Scientist: The target is a Rieske domain-containing protein from unclassified Candidatus Rokubacteria.

Target sequence: MQDATRRDTWVRIGAVDRFEAGRITPVPLEWPTRAPDGPRTRLSVYVRRNADGSFVVFHGRCPDTGAPLAWDPRTERFFCPCRGSVFDREGRVLAGPAPRPLDRHRWKVEAGVLYAGRISGQEGPAFPLAV

Starting binder: SDREELRRLVEELRELQERDPEEYERKFGRLEFPGGAILPYFDPEDLAMYVQFLLRRSPEAREILRRLRRAARQPGGDEEARRAMRRLRDLLMQ

Structure prediction before any mutation:
């Protein structure tokens, strides 16, 4: 039996009108740790607003190394300088050793405000990495 | 050793971040790339990861590491910190 009492954590990103359709915008966030009164951790996401008003919220760390990703709007590429992984605007791997596409966060909109949740489909430790 | 110096960088940056978060943010808290791209806020460990990877690729990276450590320990010196961060950005873009 899985533990039925699990609190989802939602972190405010900002008003939806802040985000222009088709643009990818870096947003620094502060995430709570697993302890509710514990220290918060800074972790950035990349927000894309689609033309239909939906969103993609990319995790801001490379799936290969855990290092922060950069986004270059001129080439429309994410890249990680560590081992040279390059990703397209959908987060798909174009080059380099990354073992999977960019991770994505769950998201929701409430009263015109966008929120980020946990990474979709993962049940591992909350980011950031414990170092 | 490089590993030891990277650990010292993280320790010095964490101390600054705890002591004066506004100074940390001004000196080290983000990178802006040509064309408006921004590396968002990152923790001291993240900055050290970038330096570590550059140490494998660039002979200049050790000098960048030393400049970042000096900027982390020195009161004031915002311009020196930003100059080192911009050079780090330029190496990352090569």
């Amino acid at each position: 039996m899985q533990d039925a009492t699990r609190r989802d954590t939602w972190v405010r990103i900002g008003a939806v009108d802040r985000f222009e359709a088709g643009r990818i915008t870096p947003v620094p966030l502060e995430w709570p740790t697993r302890a509710p009164d514990g220290p918060r951790t800074r972790l950035s996401v990349y927000v894309r607003r689609n033309a239909d008003g939906s969103f993609v919220v990319f995790h801001g760390r490379c799936p290969d190394t855990g290092a922060p990703l950069a986004w270059d709007p001129r080439t429309e590429r994410f890249f990680c300088p560590c081992r040279g992984s390059v990703f397209d605007r959908e987060g798909r791997v174009l080059a380099g050793p990354a073992p999977r596409p960019l991770d994505r966060h769950r998201w929701k909109v409430e009263a015109g405000v966008l929120y980020a949740g946990r990474i979709s489909g993962q049940e591992g430790p909350a980011f950031p990495l414990a170092v | 050793s490089d590993r030891e110096e990277l650990r010292r960088l993280v320790e010095e940056l964490r101390e600054l971040q705890e002591r004066d978060p506004e100074e940390y943010e001004r000196k080290f808290g983000r990178l802006e790339f040509p064309g408006g791209a921004i590396l968002p806020y990152f923790d001291p460990e993240d900055l050290a990861m970038y330096v570590q990877f550059l140490l494998r690729r660039s002979p200049e990276a050790r000098e960048i590491l030393r400049r970042l450590r000096r900027a982390a320990r020195q009161p004031g010196g915002d311009e020196e910190a930003r100059r080192a961060m911009r050079r780090l950005r330029d190496l990352l873009m090569q």

Every structure and outcome here is computed, not measured in an assay.

For the first trial, would Y50F with F53Y make the binder worse or better?

Colleague: Neither, by prediction. Binder position 50 loses its hydrogen bond to the target's P68 backbone but still rests on P68 and P81, while Y53 keeps target C82 and loses T65. The ring at 50 may matter more than its hydroxyl. The starting design remains the current lead.

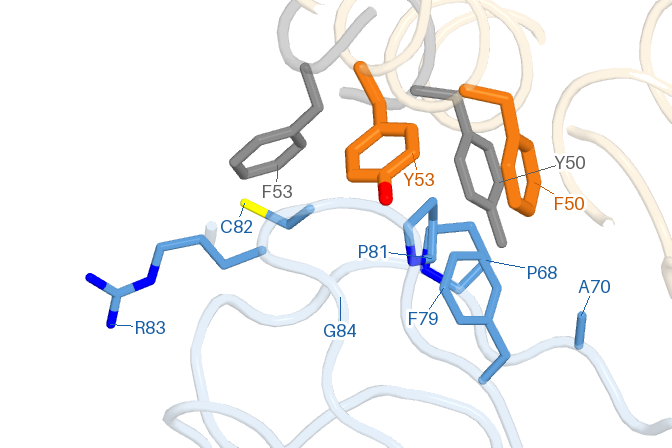
Y50F and F53Y near target P68, P81 and C82, with old side chains gray, new ones orange and target residues blue. The close-ups each come from a single predicted structure, whose polar contacts are dashed; only those that persist from model to model count as bonds in the text.

Scientist: Does I38E push affinity up or down?

Colleague: Neither direction, the prediction suggests. The binder's I38, in its second strand, only grazes target P26 and Y46, so there is probably little to lose. E38 makes no lasting contact, though binder F33 picks up target F79. The replacement isn't kept.

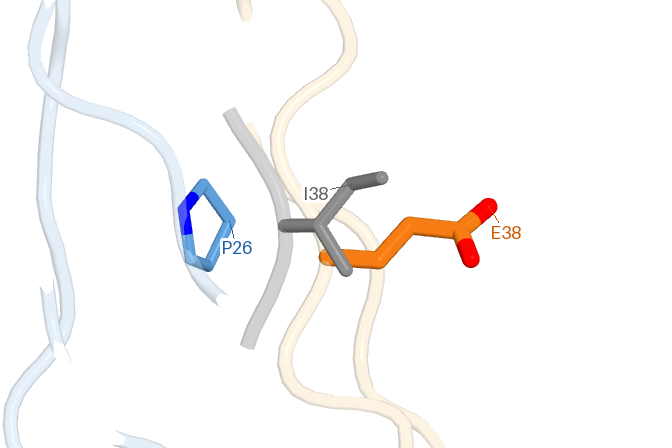
I38E near target P26.

Scientist: Does D46N with F53I give the target a stronger partner than the current lead?

Colleague: No, a weaker one is predicted, with no reliable placement on the target. In the binder's third helix, D46 forms a salt bridge with target R61, and F53 covers T65 and C82. Asparagine lacks the charge and isoleucine the flat ring, so either could be responsible. Both are dropped.

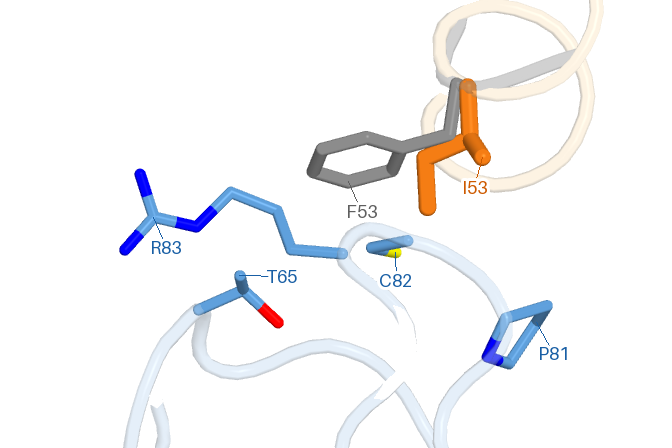
F53I laid onto the earlier pose, near target T65, P81, C82 and R83.

Scientist: Would you keep or drop R14L with F53Y?

Colleague: Either way; predicted binding doesn't shift, so the current lead stays. Position 14, in the binder's first helix, has no steady contact before or after. The pose moves, and Y53 trades target T65 for P81 while holding C82. Tyrosine again seems tolerated there.

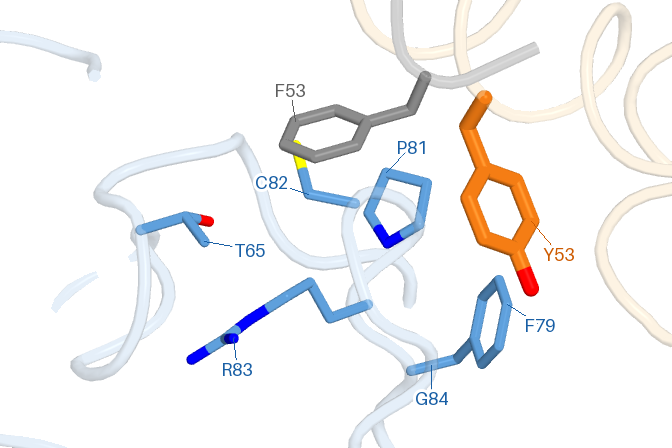
F53Y near target T65, P81 and C82.

Scientist: Is L31M with L39V worth it?

Colleague: Probably, yes. A gain in binding is predicted, and this becomes the current lead. Binder position 31 stays off the target, while V39 keeps target A70 and gives up P68. The binder's I38 gains a backbone hydrogen bond to target W71, and its F33 settles on F79 and P81. Valine suits strands and may let the two backbones approach, but the pair shares the credit.

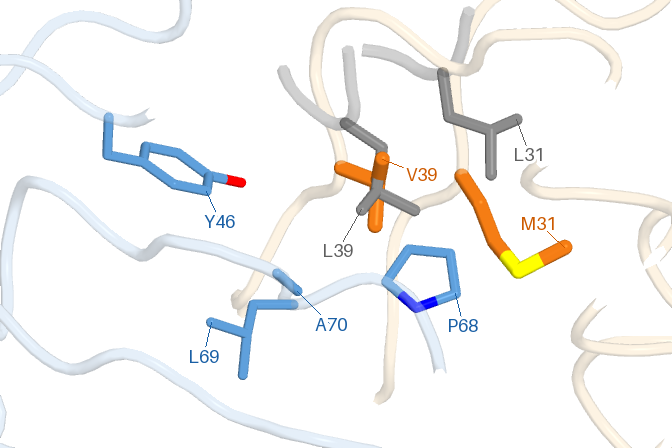
L39V and L31M, with target P68, L69 and A70.

Scientist: Hypothetically, would V39F with P40I make binding worse or better?

Colleague: Much worse, as modelled, so neither stays. F39 loses valine's contact with target A70, I40 lies on P68 where proline met P26, and binder A37 leaves target F79. New contacts with the target's tail, at L129 and V131, evidently don't compensate. A bulky ring or the loss of rigid proline may unseat this strand.

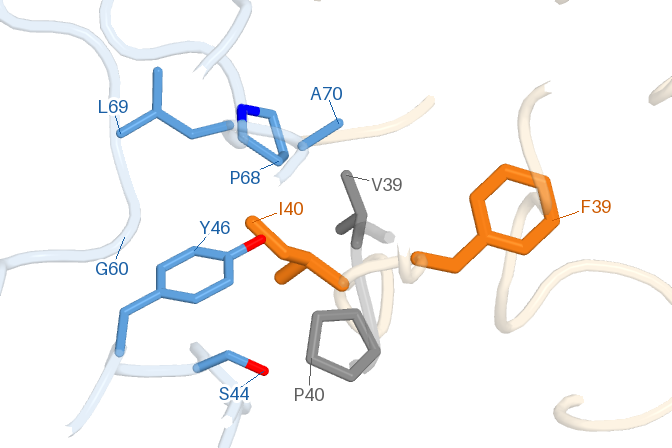
P40I and V39F near target P68 and A70, with the old binder laid onto the new pose.

Scientist: In your opinion, does R7K with D43Q move affinity up or down?

Colleague: Up, in the prediction, and both join the current lead. Binder position 7 stays off the target. In the binder's loop, Q43 still lies against target R42 but loses aspartate's salt bridge. Binder E18 now pairs with that arginine, and binder R14 hydrogen-bonds to the target's R40 backbone, despite approaching the like-charged R42. Recruiting the first helix may explain the gain, though neither replacement is tested alone.

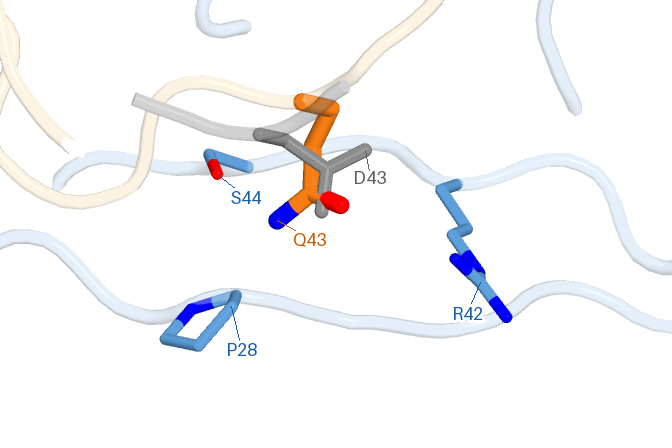
D43Q near target P28, R42 and S44.

Scientist: Does G35H give the target a stronger partner?

Colleague: No, an equivalent one is expected. The binder's loop glycine just brushes target D72, whereas histidine lies against F79. There seems to be room for a ring but no reward, and G35 stays.

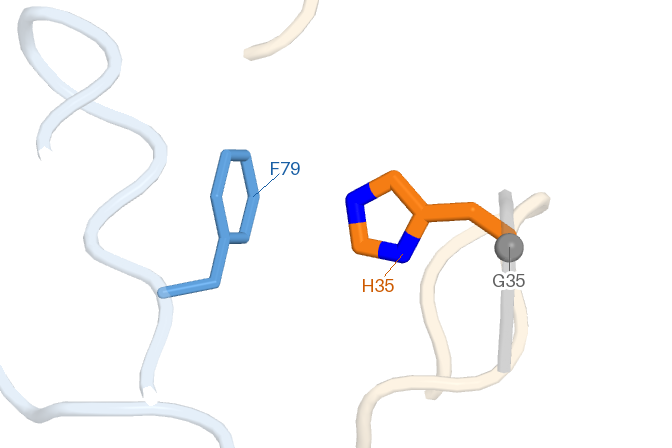
G35H beside target F79.

Scientist: Keep or drop V39L with Y50D?

Colleague: Drop it; predicted binding suffers badly, and no dependable complex emerges. Binder V39 sits on target A70, while Y50 spans A67, P68, P81 and C82 and hydrogen-bonds to the P68 backbone. Leucine at 39 is workable in the starting design, so the likelier cause is a short, charged aspartate on that largely nonpolar patch.

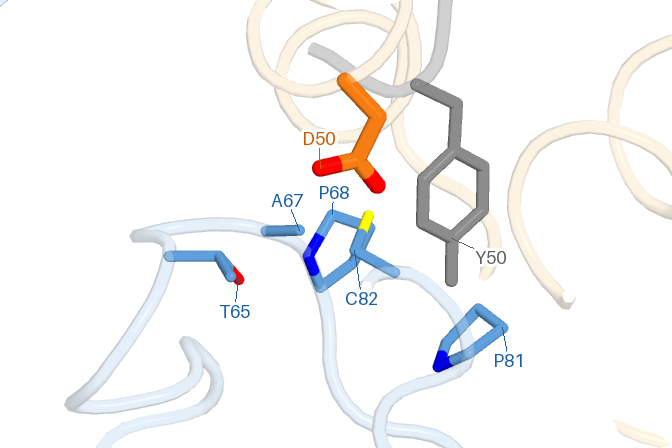
Y50D laid onto the earlier pose, near target A67, P68, P81 and C82.

Scientist: What about E45K with M49D? Worth it?

Colleague: Probably not; binding is predicted to fall sharply, leaving the pose uncertain. In the binder's third helix, E45 touches target V131, and M49 touches G66 and V131. Aspartate would replace a flexible nonpolar contact with a charge, and lysine adds positive charge near an arginine-rich surface. Either could hurt, and both are discarded.

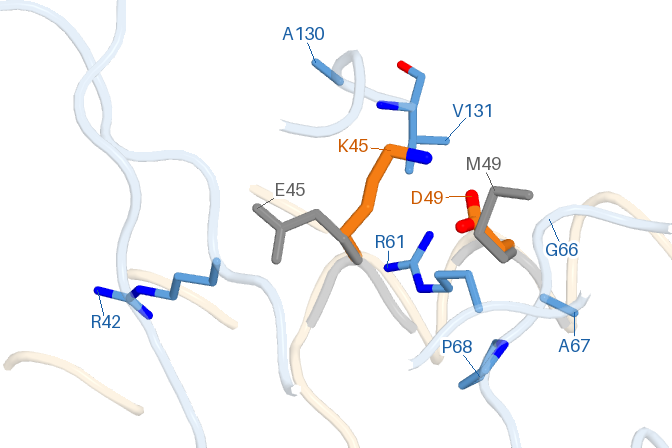
M49D and E45K laid onto the earlier pose, near target R61, G66 and V131.

Scientist: Would A37P with F53W make the binder worse or better?

Colleague: Far worse, by prediction, with no trustworthy pose, so the current lead stands. Binder A37 rests on target A70, and F53 on C82 and R83. Proline removes a backbone hydrogen-bond donor from the strand, and tryptophan may be too large for its spot. The two effects can't be separated.

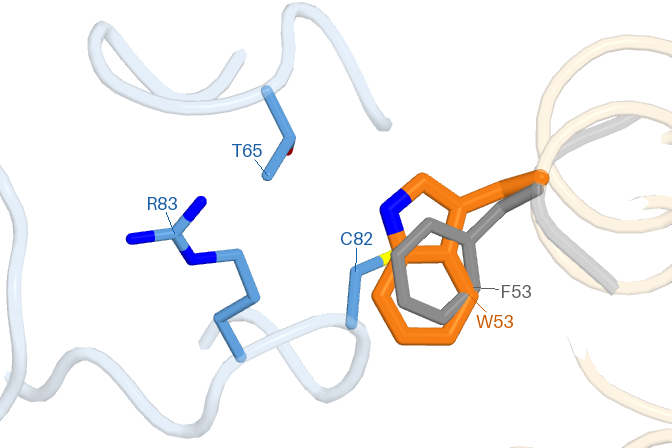
F53W laid onto the earlier pose, near target T65, C82 and R83.

Scientist: Which way does R14Q with V39T push affinity?

Colleague: Steeply down, as computed, and the binder has no clear placement. Its R14 reaches the target's R40 backbone, which shorter glutamine may miss. Threonine resembles V39 in shape but would bring a hydroxyl to nonpolar target A70. The earlier R14L result offers little help, since it predates that arginine's contact. Neither replacement is kept.

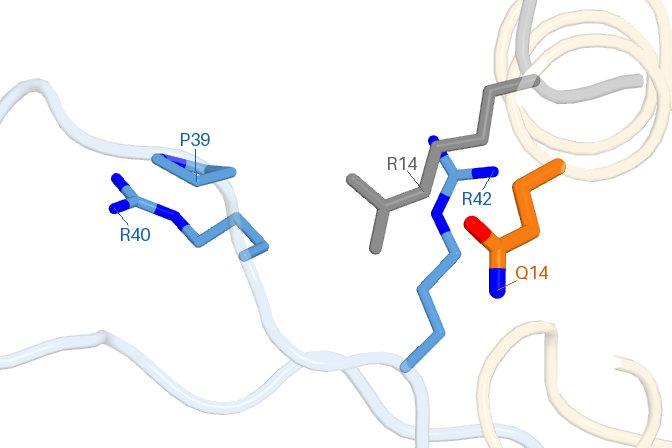
R14Q laid onto the earlier pose, near target P39, R40 and R42.

Scientist: Does F53H make a stronger partner than the current lead?

Colleague: Yes, a stronger one is predicted, and it takes over. Binder H53 keeps phenylalanine's packing against target C82 and R83 and adds a hydrogen bond to the C82 backbone. A compact ring with polar nitrogens plausibly suits this loop's exposed backbone.

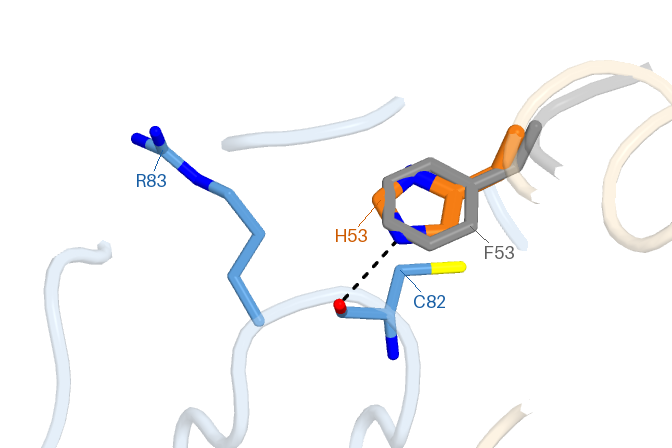
F53H beside target C82 and R83.

Scientist: Would you keep Y41F or drop it?

Colleague: Keep it; modelled binding improves, making this the current lead. In the binder's loop, Y41 lies on target P26 and P28, but F41 only skims P68 as the pose shifts. Binder F42 now covers target P28 and R42, and V39 reaches P68. Meanwhile, binder Q17 and E18 let go of target R42, and A37 loses A70. The gain seems to come from reseating the loop, though the contacts don't show why removing a hydroxyl does that.

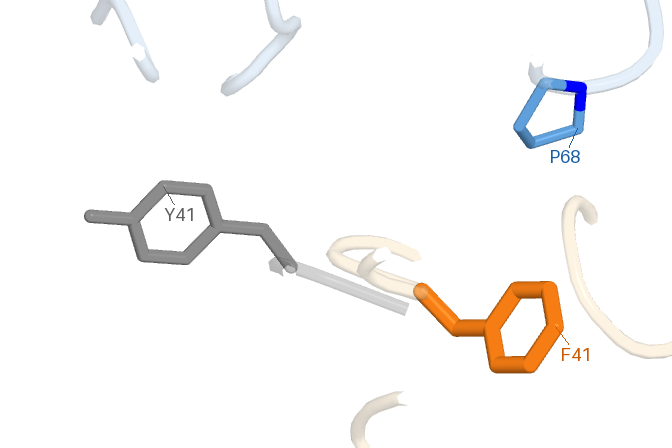
Y41F near target P68, with the old binder laid onto the new pose.

Scientist: Is F42L with L92D worth trying?

Colleague: Probably not; a large loss is predicted, so both are dropped. Binder L42 keeps target P28 and R42 but swaps L43 for S44. In the last helix, D92 hardly reaches target P81, where leucine packs. Binder Y50 also loses target A67 and P68, including its hydrogen bond. The smaller side chain at 42 and the new charge near P81 could both loosen the fit.

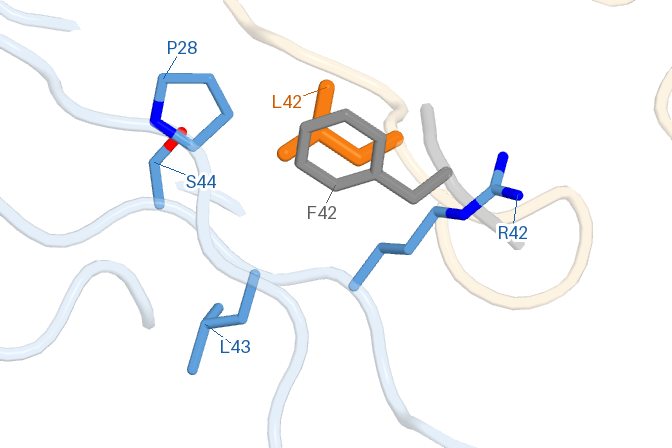
F42L near target P28, R42, L43 and S44.

Scientist: Hypothetically, is A37D with F42A worse or better for binding?

Colleague: Much worse, in the prediction, with no credible pose, and neither is kept. Binder A37 lies lightly against target A70, W71, D72 and F79, so aspartate could be repelled by D72. Alanine at 42 removes the ring covering target P28, R42 and L43. Either might be enough.

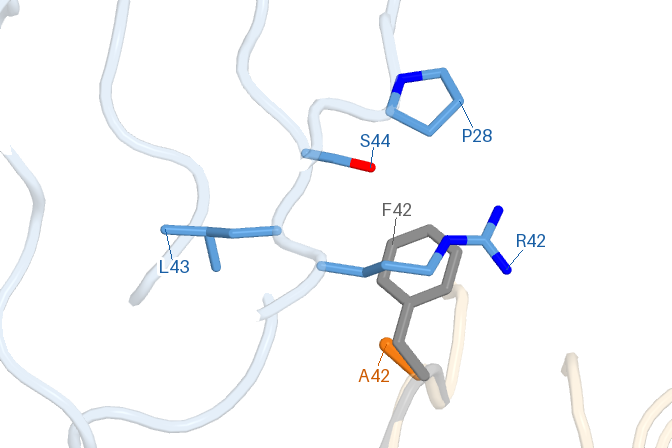
F42A laid onto the earlier pose, near target P28, R42 and L43.

Scientist: Does F42V alone send affinity up or down?

Colleague: Far down, as predicted, so F42 stays. Valine still touches target R42 and L43 but loses P28, and binder R57 loses its hydrogen bond to the target's P81 backbone. Small gains elsewhere, such as binder V39 on target L69, don't make up for it. This isolates position 42, where a broad ring appears to matter, consistent with the leucine and alanine variants.

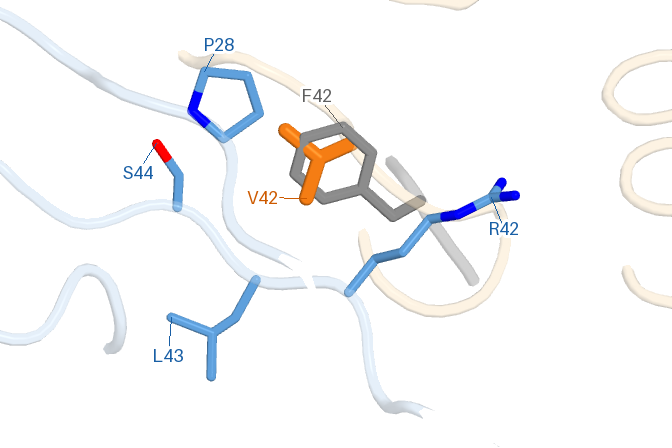
F42V near target P28, R42 and L43.

Scientist: Which design is best overall?

Colleague: The one carrying R7K, L31M, L39V, Y41F, D43Q and F53H, which is predicted to bind far better than the start, with a confidently modelled interface.

Final binder: SDREELKRLVEELRELQERDPEEYERKFGRMEFPGGAIVPFFQPEDLAMYVQHLLRRSPEAREILRRLRRAARQPGGDEEARRAMRRLRDLLMQ

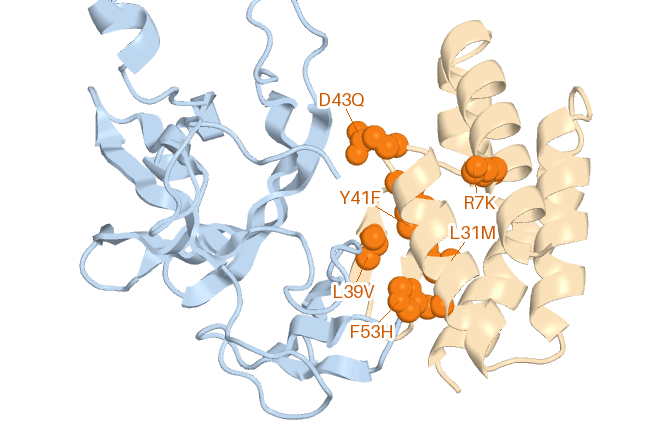
The final complex, with the target pale blue, the binder pale orange and side chains that differ from the start as orange spheres.

Scientist: What does this target want from a binder?

Colleague: The predictions favor nonpolar cover for its prolines. Binder F42 lies across target P28, R42 and L43, and a compact valine at 39 meets P68 and A70. An aromatic ring at 50 spans P68 and P81, with M49 alongside on G66 and A67. Binder F33, L92 and M93 cover the target's F79 and P81 patch.

Polar contacts complete the interface: binder D46 pairs with target R61, while Q43 and R57 hydrogen-bond to the backbones of target R42 and P81. Histidine is favored at 53, against T65 and C82, although its hydrogen bond doesn't persist in the final model. Phenylalanine is preferred to tyrosine at 41.

The clearest thing to avoid is shrinking F42. Less certainly, because they appear only in pairs, the predictions disfavor aspartate at binder positions 37, 49, 50 and 92, a bulky or polar residue at 39, proline at 37, isoleucine or tryptophan at 53, and removing the charge at 46.